The target is C4545_03515, a UPF0235 protein from Anaerolineaceae, shown as a sequence that may be just one domain of it: MNELHIEIKVIPNASKTELIGFMENDVLKIKVKGVPEKGKANQELIRYLEEIFNVKRGAVRIIAGETSRLKHICITGKEKSDLQKLVDRR

The binder is a 120-residue nanobody, numbered sequentially rather than by an antibody scheme, and it starts as: QVQLQESGGGLVQPGGSLRLSCAASGSGFIIKYMGWYRQDPGKGRELVALILDSGETYYAGSVKGRFTISRDNAKNTVYLEMSSLKPEDTAVYYCNAFIKIKGEEDEAFWGQGTQVTVSS

Here is the predicted structure of the unmutated complex.
């Protein structure tokens, strides 16, 4: 199975972590709970993505933008259609 | 501020080859990665290939073994060597760059696209 590559814009300091939807150019907007502290916000984003995509720990990786609100994410074992289904079900 | 220019698209017969180029121009930026996406009419863009500043590469399964991405760091240019082209490779190909701009958040930039058509 291939890898899903997603660009994600993080909105930090939300009351809860949740997928909001697509922005322009297929960028995915996600609110992340807590404070924007290095490592903690990223860990929460990764945990959330593992949960909603139902993938094993280690399947979600940040390729670029570790210290940025705009991030490029790789999810092993998923495809674009899996993402579209998640956005549609909301 | 940052501009991406694609070139090298065109019409080619099945089994043929093409080389796409994308040059990033501007100043005051560092490119974290560059790559290629493609889009069929009525669908979202899908990844074709990425190359990071480390040299690490990623390919879509449908093009693995047929396409090769490379980068000329001195020219801020990425290339996509496409071989064994199939009709299903027909799409608009977009250059993409993930860029760190001093004093600002990272930003993704896109070219305007170049058409690749594989047809007999």
């Amino acid at each position: 199975m291939n890898e899903l590559h997603i660009e994600i814009k993080v909105i930090p300091n939300a009351s809860k972590t949740e997928l909001i939807g697509f922005m322009e150019n297929d960028v995915l907007k996600i609110k992340v709970k807590g404070v924007p502290e290095k490592g903690k916000a990223n860990q929460e984003l990764i945990r959330y993505l593992e949960e909603i995509f139902n993938v094993k720990r280690g399947a979600v990786r940040i390729i670029a933008g570790e210290t940025s609100r705009l991030k490029h994410i790789c999810i092993t074992g998923k495809e674009k259609s899996d993402l579209q289904k998640l956005v549609d079900r909301r | 501020q940052v501009q991406l220019q694609e070139s090298g698209g065109g019409l080619v017969q099945p089994g043929g080859s093409l080389r796409l180029s994308c040059a990033a121009s501007g100043s005051g930026f560092i490119i974290k990665y560059m790559g290629w996406y493609r889009q069929d009419p009525g669908k979202g863009r899908e990844l074709v290939a990425l190359i990071l500043d480390s040299g690490e590469t990623y390919y879509a399964g449908s093009v693995k073994g047929r396409f090769t991405i490379s980068r000329d760091n001195a020219k801020n240019t990425v290339y996509l060597e496409m071989s064994s082209l199939k009709p299903e490779d027909t799409a608009v190909y977009y250059c993409n760059a993930f860029i760190k701009i001093k004093g600002e958040e990272d930003e993704a930039f896109w070219g305007q696209g170049t058409q690749v058509t594989v047809s007999s």

The target's site is mostly strand surface, including E3, H5, E7, R61, I63, A64, L70 and H72, with adjoining loop residues such as G65, S68 and R69. All structures and binding effects described here are computed, not measured in a laboratory.

## Round 1: position 108

What follows from changing A to S at position 108, in the binder's CDR3?

Result: The change is predicted to be advantageous. Alanine only grazes the target's E7 and L70, whereas serine hydrogen-bonds to E7. A small hydroxyl probably suits the nearby carboxylate, and this variant becomes the working design.

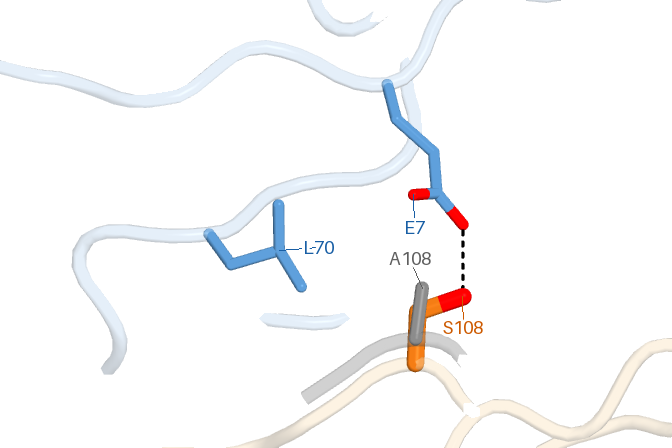
A to S at position 108 beside target E7 and L70, with the old side chain gray, the new one orange and target residues blue. Dashes in these pictures mark polar contacts in a single prediction; the text follows the consensus of the predictions, so the two can differ.

## Round 2: position 98

How does F to M at position 98, also in CDR3, fare?

Result: It is predicted to be tolerated, without gain. Phenylalanine lies against target A64, G65, L70 and K71, and methionine keeps only the last two. Binder E105 and D106 lose hydrogen bonds to the target loop, while binder L50 gains contact with target H72. The aromatic ring seems dispensable, but F98 stays.

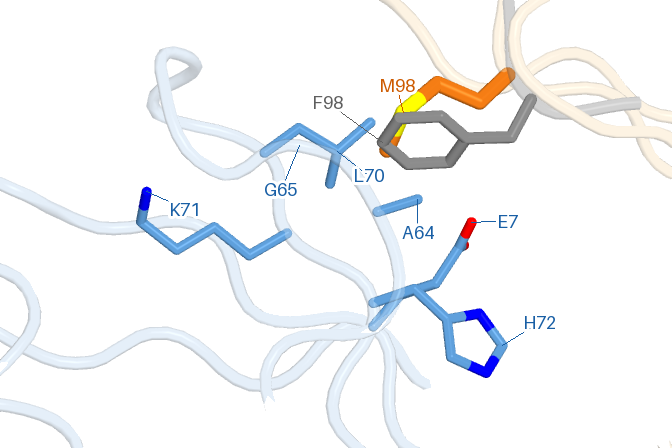
F to M at position 98, with target A64, G65, L70 and K71.

## Round 3: positions 98 and 108

What about F to A at position 98 together with S to K at position 108?

Result: Computed binding is about level. Alanine hardly reaches target L70, but lysine forms a salt bridge with E7, touches V27 and makes a backbone hydrogen bond to N25. The binder settles differently, gaining a salt bridge from its E105 to target K9 and losing several hydrogen bonds. Gains may offset losses, and neither change is kept.

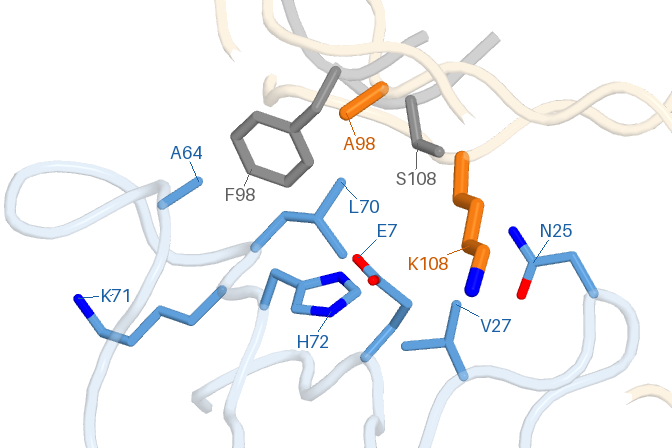
F to A at position 98 and S to K at position 108, near target E7, N25, V27 and L70.

## Round 4: position 57

Does T to I at position 57, in CDR2, matter?

Result: The variant is predicted to bind better. Neither residue touches the target consistently, so contacts do not explain the gain. I57 joins the working design.

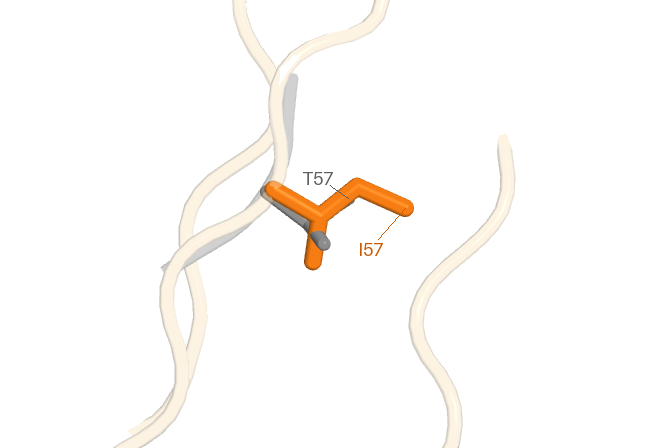
T to I at position 57, with no target residue close enough to draw.

## Round 5: position 106

What happens with D to S at position 106, in CDR3?

Result: The score is essentially unchanged. Serine loses aspartate's snug contact with target S68 but retains the backbone hydrogen bond, which needs no particular side chain. Binder F98 also gains contact with target E7. The working design keeps D106.

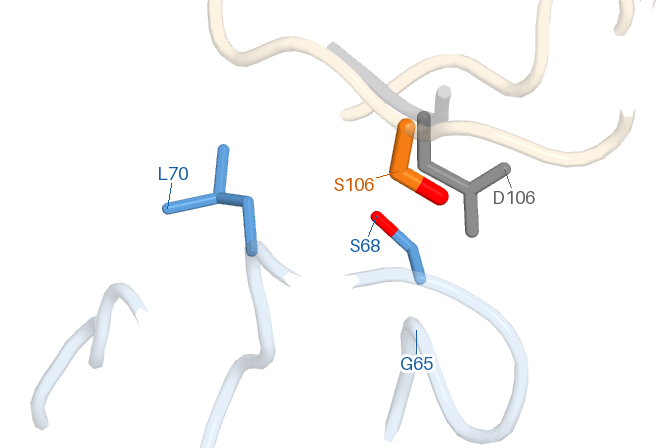
D to S at position 106, near target G65, S68 and L70.

## Round 6: positions 105 and 108

How do E to Q at position 105 and S to N at position 108 fare together in CDR3?

Result: The pair is predicted to be damaging and is dropped. Glutamate hydrogen-bonds to target S68 and the R69 backbone and forms a salt bridge with R69, while neutral glutamine merely brushes both. Asparagine preserves the bond to target E7, so position 105 is the likelier cause, though neither change is tested alone.

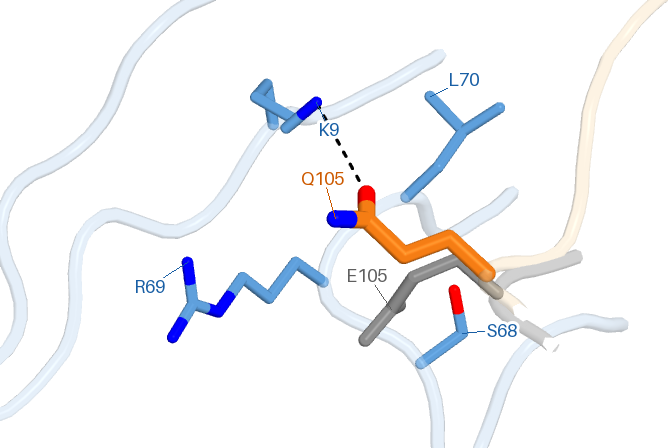
E to Q at position 105, near target K9, S68, R69 and L70.

## Round 7: position 106

And D to A at position 106?

Result: This is predicted to be tolerated. Like serine, alanine gives up the close fit against target S68 but keeps the backbone bond, and binder F98 again reaches target E7. The main chain appears to do the work here. D106 remains.

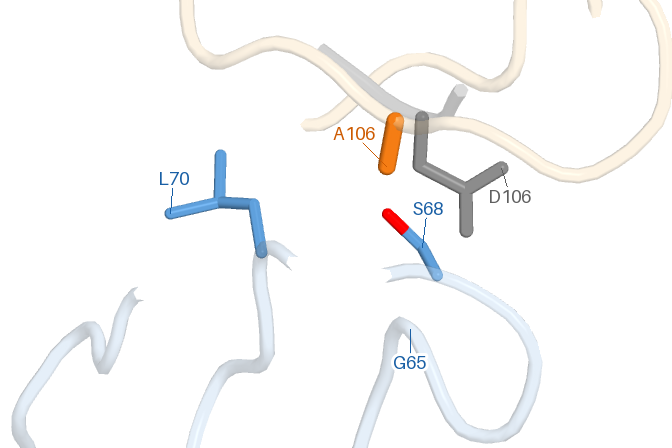
D to A at position 106, near target G65, S68 and L70.

## Round 8: positions 32 and 33

What comes of K to G at position 32 and Y to G at position 33, in CDR1?

Result: Computed binding drops sharply, and the pair is discarded. K32 only skims target A64, but Y33 hydrogen-bonds to E7 and H72 and rests against A64 and H72. The variant cannot be placed reliably on the target. Losing tyrosine's ring and hydroxyl is a plausible cause, although two glycines may also loosen the loop.

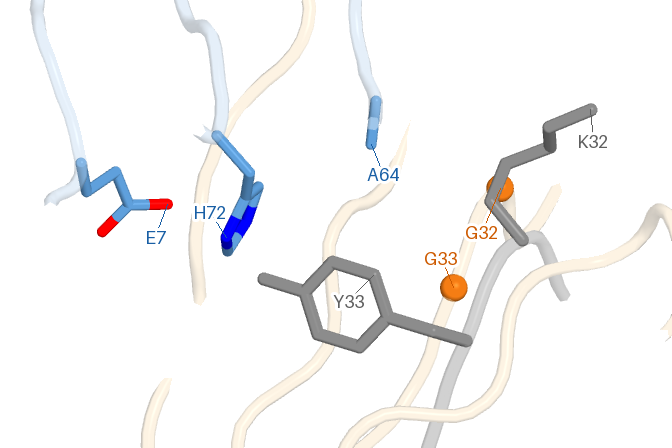
K to G at position 32 and Y to G at position 33, with target E7, A64 and H72.

## Round 9: position 52

What does L to I at position 52, in CDR2, do?

Result: It is inferior by the score, so L52 stays. Both isomers make hydrophobic contact with target I63, although binder E105 loses its salt bridge to target R69. Branching nearer the backbone may fit less well, but the contacts give no clear explanation.

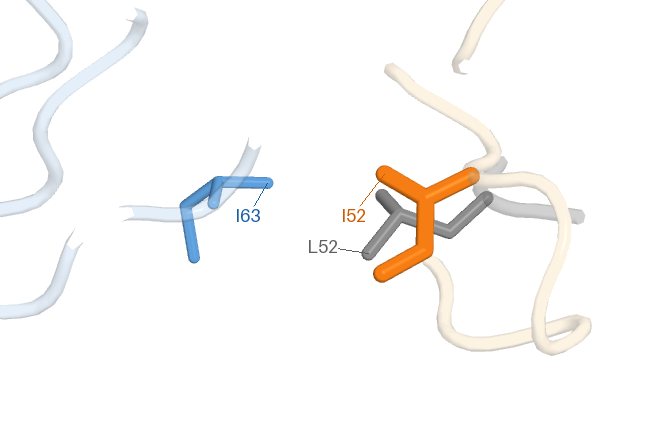
L to I at position 52, beside target I63.

## Round 10: positions 98 and 108

Where do F to Y at position 98 and S to Q at position 108 lead?

Result: Computed binding holds roughly steady. Tyrosine still lies against target A64 and L70 and hydrogen-bonds to the backbone of G65 and L70, though the K71 contact goes. Glutamine touches target E7 without serine's hydrogen bond. The effects may cancel, and the working design stands.

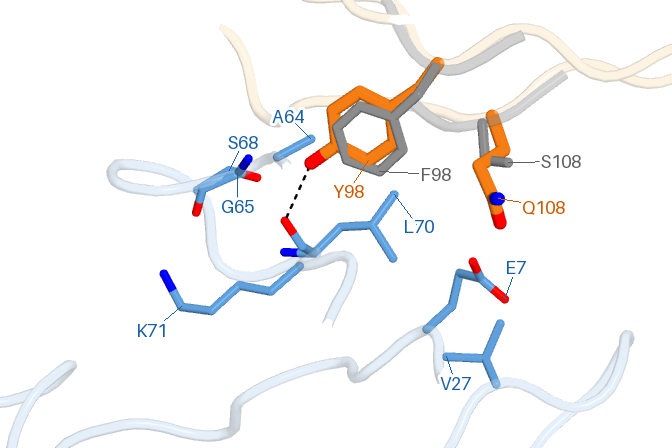
F to Y at position 98 and S to Q at position 108, with target E7, A64, G65, L70 and K71.

## Round 11: position 96

How does N to Y at position 96, at the base of CDR3, turn out?

Result: The variant is predicted to bind much worse and is set aside. Asparagine scarcely meets target E7, whereas tyrosine presses against it and forms a hydrogen bond. Meanwhile, binder E105 loses its bond to target S68. The bulky ring may disturb the loop, so an added contact need not help.

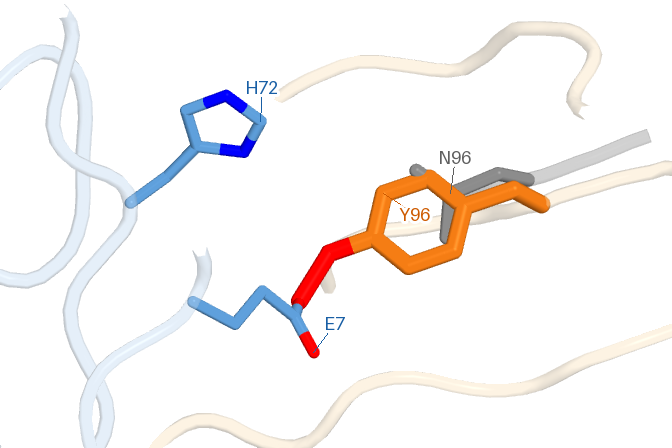
N to Y at position 96, near target E7 and H72.

## Round 12: position 107

What is the effect of E to D at position 107, in CDR3?

Result: It is predicted to be neutral and is not adopted. Both acids only graze target L70. The salt bridge from binder E105 to target R69 disappears without evident cost, so its loss alone is unlikely to explain round 9.

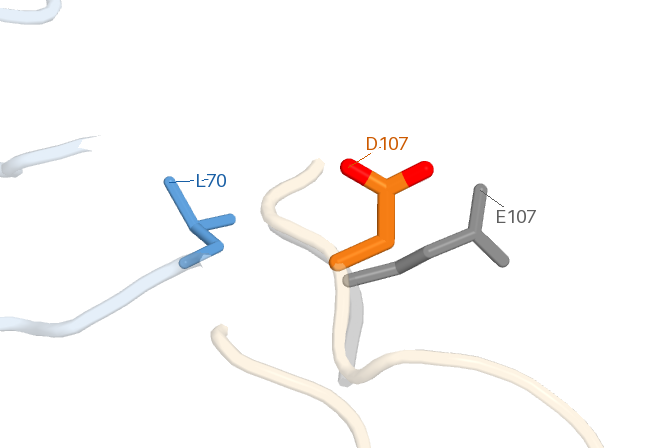
E to D at position 107, beside target L70.

## Round 13: positions 50 and 58

What about L to D at position 50 with Y to L at position 58, both in CDR2?

Result: The pair is predicted to be severely damaging and is dropped. L50 lightly touches target H72, while Y58 lies against H5 and I63 and hydrogen-bonds to R61. No dependable binding arrangement emerges for the variant. Burying a charge or removing the ring could each be responsible.

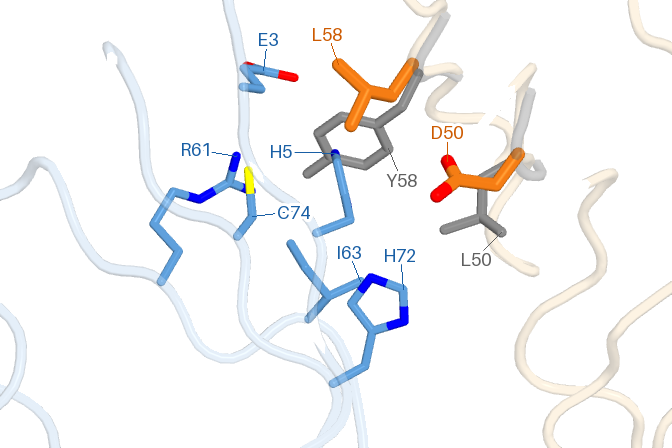
L to D at position 50 and Y to L at position 58, laid onto the earlier design's pose near target H5, R61, I63 and H72.

## Round 14: position 52

How does L to F at position 52 compare?

Result: Computed binding goes down, and leucine is retained. Phenylalanine still meets target I63, but binder Y58 no longer does. The larger ring may crowd its neighbour away.

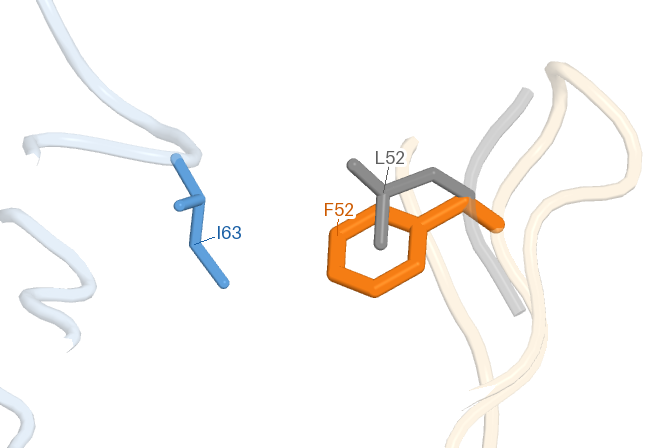
L to F at position 52, beside target I63.

## Round 15: position 52

And L to Y at position 52?

Result: This variant is far inferior by the score. Tyrosine keeps contact with target I63, but binder Y58 loses both I63 and its bond to R61. The E105 salt bridge also goes, while binder F98 gains target E7. All three replacements suggest that leucine's shape matters here, and it stays.

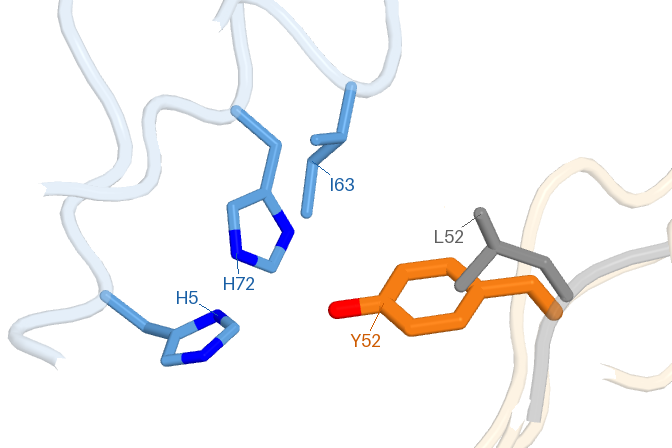
L to Y at position 52, near target H5, I63 and H72.

## Round 16: positions 58 and 105

What follows from Y to H at position 58 with E to D at position 105?

Result: Computed binding goes up, and both changes enter the working design. Histidine stays against target H5 and trades tyrosine's I63 and R61 contacts for a hydrogen bond to E3. Aspartate loses the bond to target S68 but nestles against R69, keeping the salt bridge and the bond to its backbone. Either shorter side chain could account for the gain.

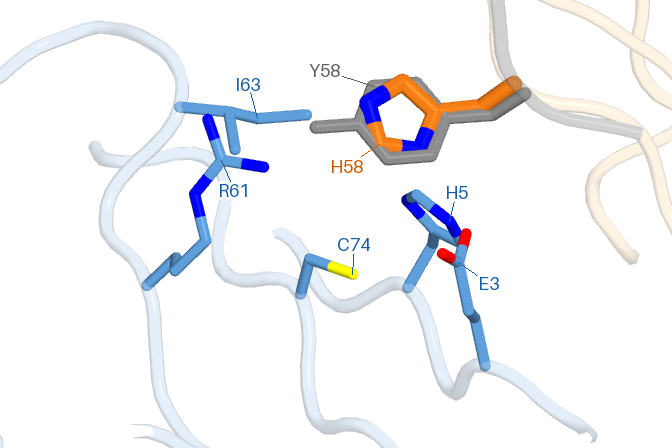
Y to H at position 58, with target E3, H5, R61 and I63.

## Round 17: positions 30 and 101

What do I to T at position 30, in CDR1, and I to P at position 101, in CDR3, bring?

Result: The pair is predicted to be tolerated, with no real improvement. Neither position holds a lasting contact with the target before or after, which may explain the indifference. Neither change is kept.

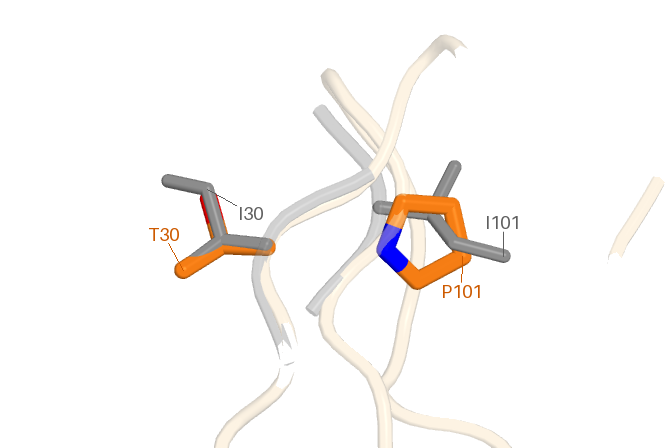
I to T at position 30 and I to P at position 101, with no target residue close enough to draw.

## What the target wants

The best design comes from round 16 and carries I57, H58, D105 and S108: QVQLQESGGGLVQPGGSLRLSCAASGSGFIIKYMGWYRQDPGKGRELVALILDSGEIHYAGSVKGRFTISRDNAKNTVYLEMSSLKPEDTAVYYCNAFIKIKGEDDESFWGQGTQVTVSS

It is predicted to bind far better than the starting nanobody, with moderate confidence in the modelled interface.

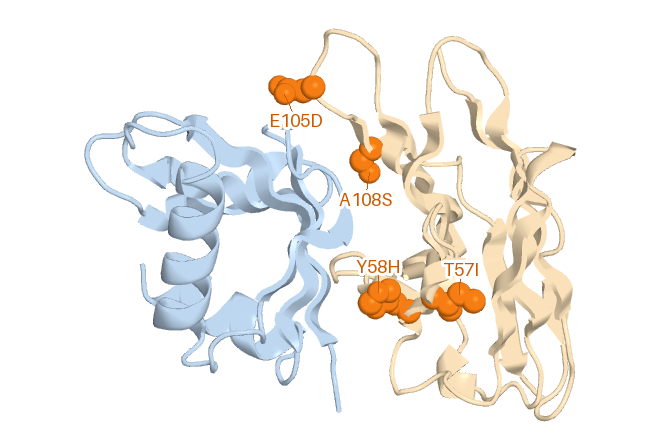
The final complex, with the target pale blue, the binder pale orange and side chains that differ from the start as orange spheres.

The predictions favor a mixed hydrophobic and polar surface against the target's strands. Binder Y33 supplies a ring and hydrogen bonds at target E7 and H72, and a small hydroxyl at position 108 adds another bond to E7. Leucines at 50 and 52 cover target I63, while L47 and a polar ring at 58 meet H5, with H58 also reaching E3. F98 spans a broad patch around target A64 and L70, although methionine serves about as well.

Around the edge, the modelled interface pairs binder acids with target arginines, D105 with R69 and E56 with R61, and binder R45 makes backbone hydrogen bonds with target D26 and K80. Position 106 accepts small neutral side chains, and isoleucine is favored at 57 for reasons the contacts leave open.

The predictions argue against tyrosine at 96 and against isoleucine or aromatic rings at 52. They also disfavor three pairings whose members are not tested separately: glycines at 32 and 33, D50 with L58, and Q105 with N108.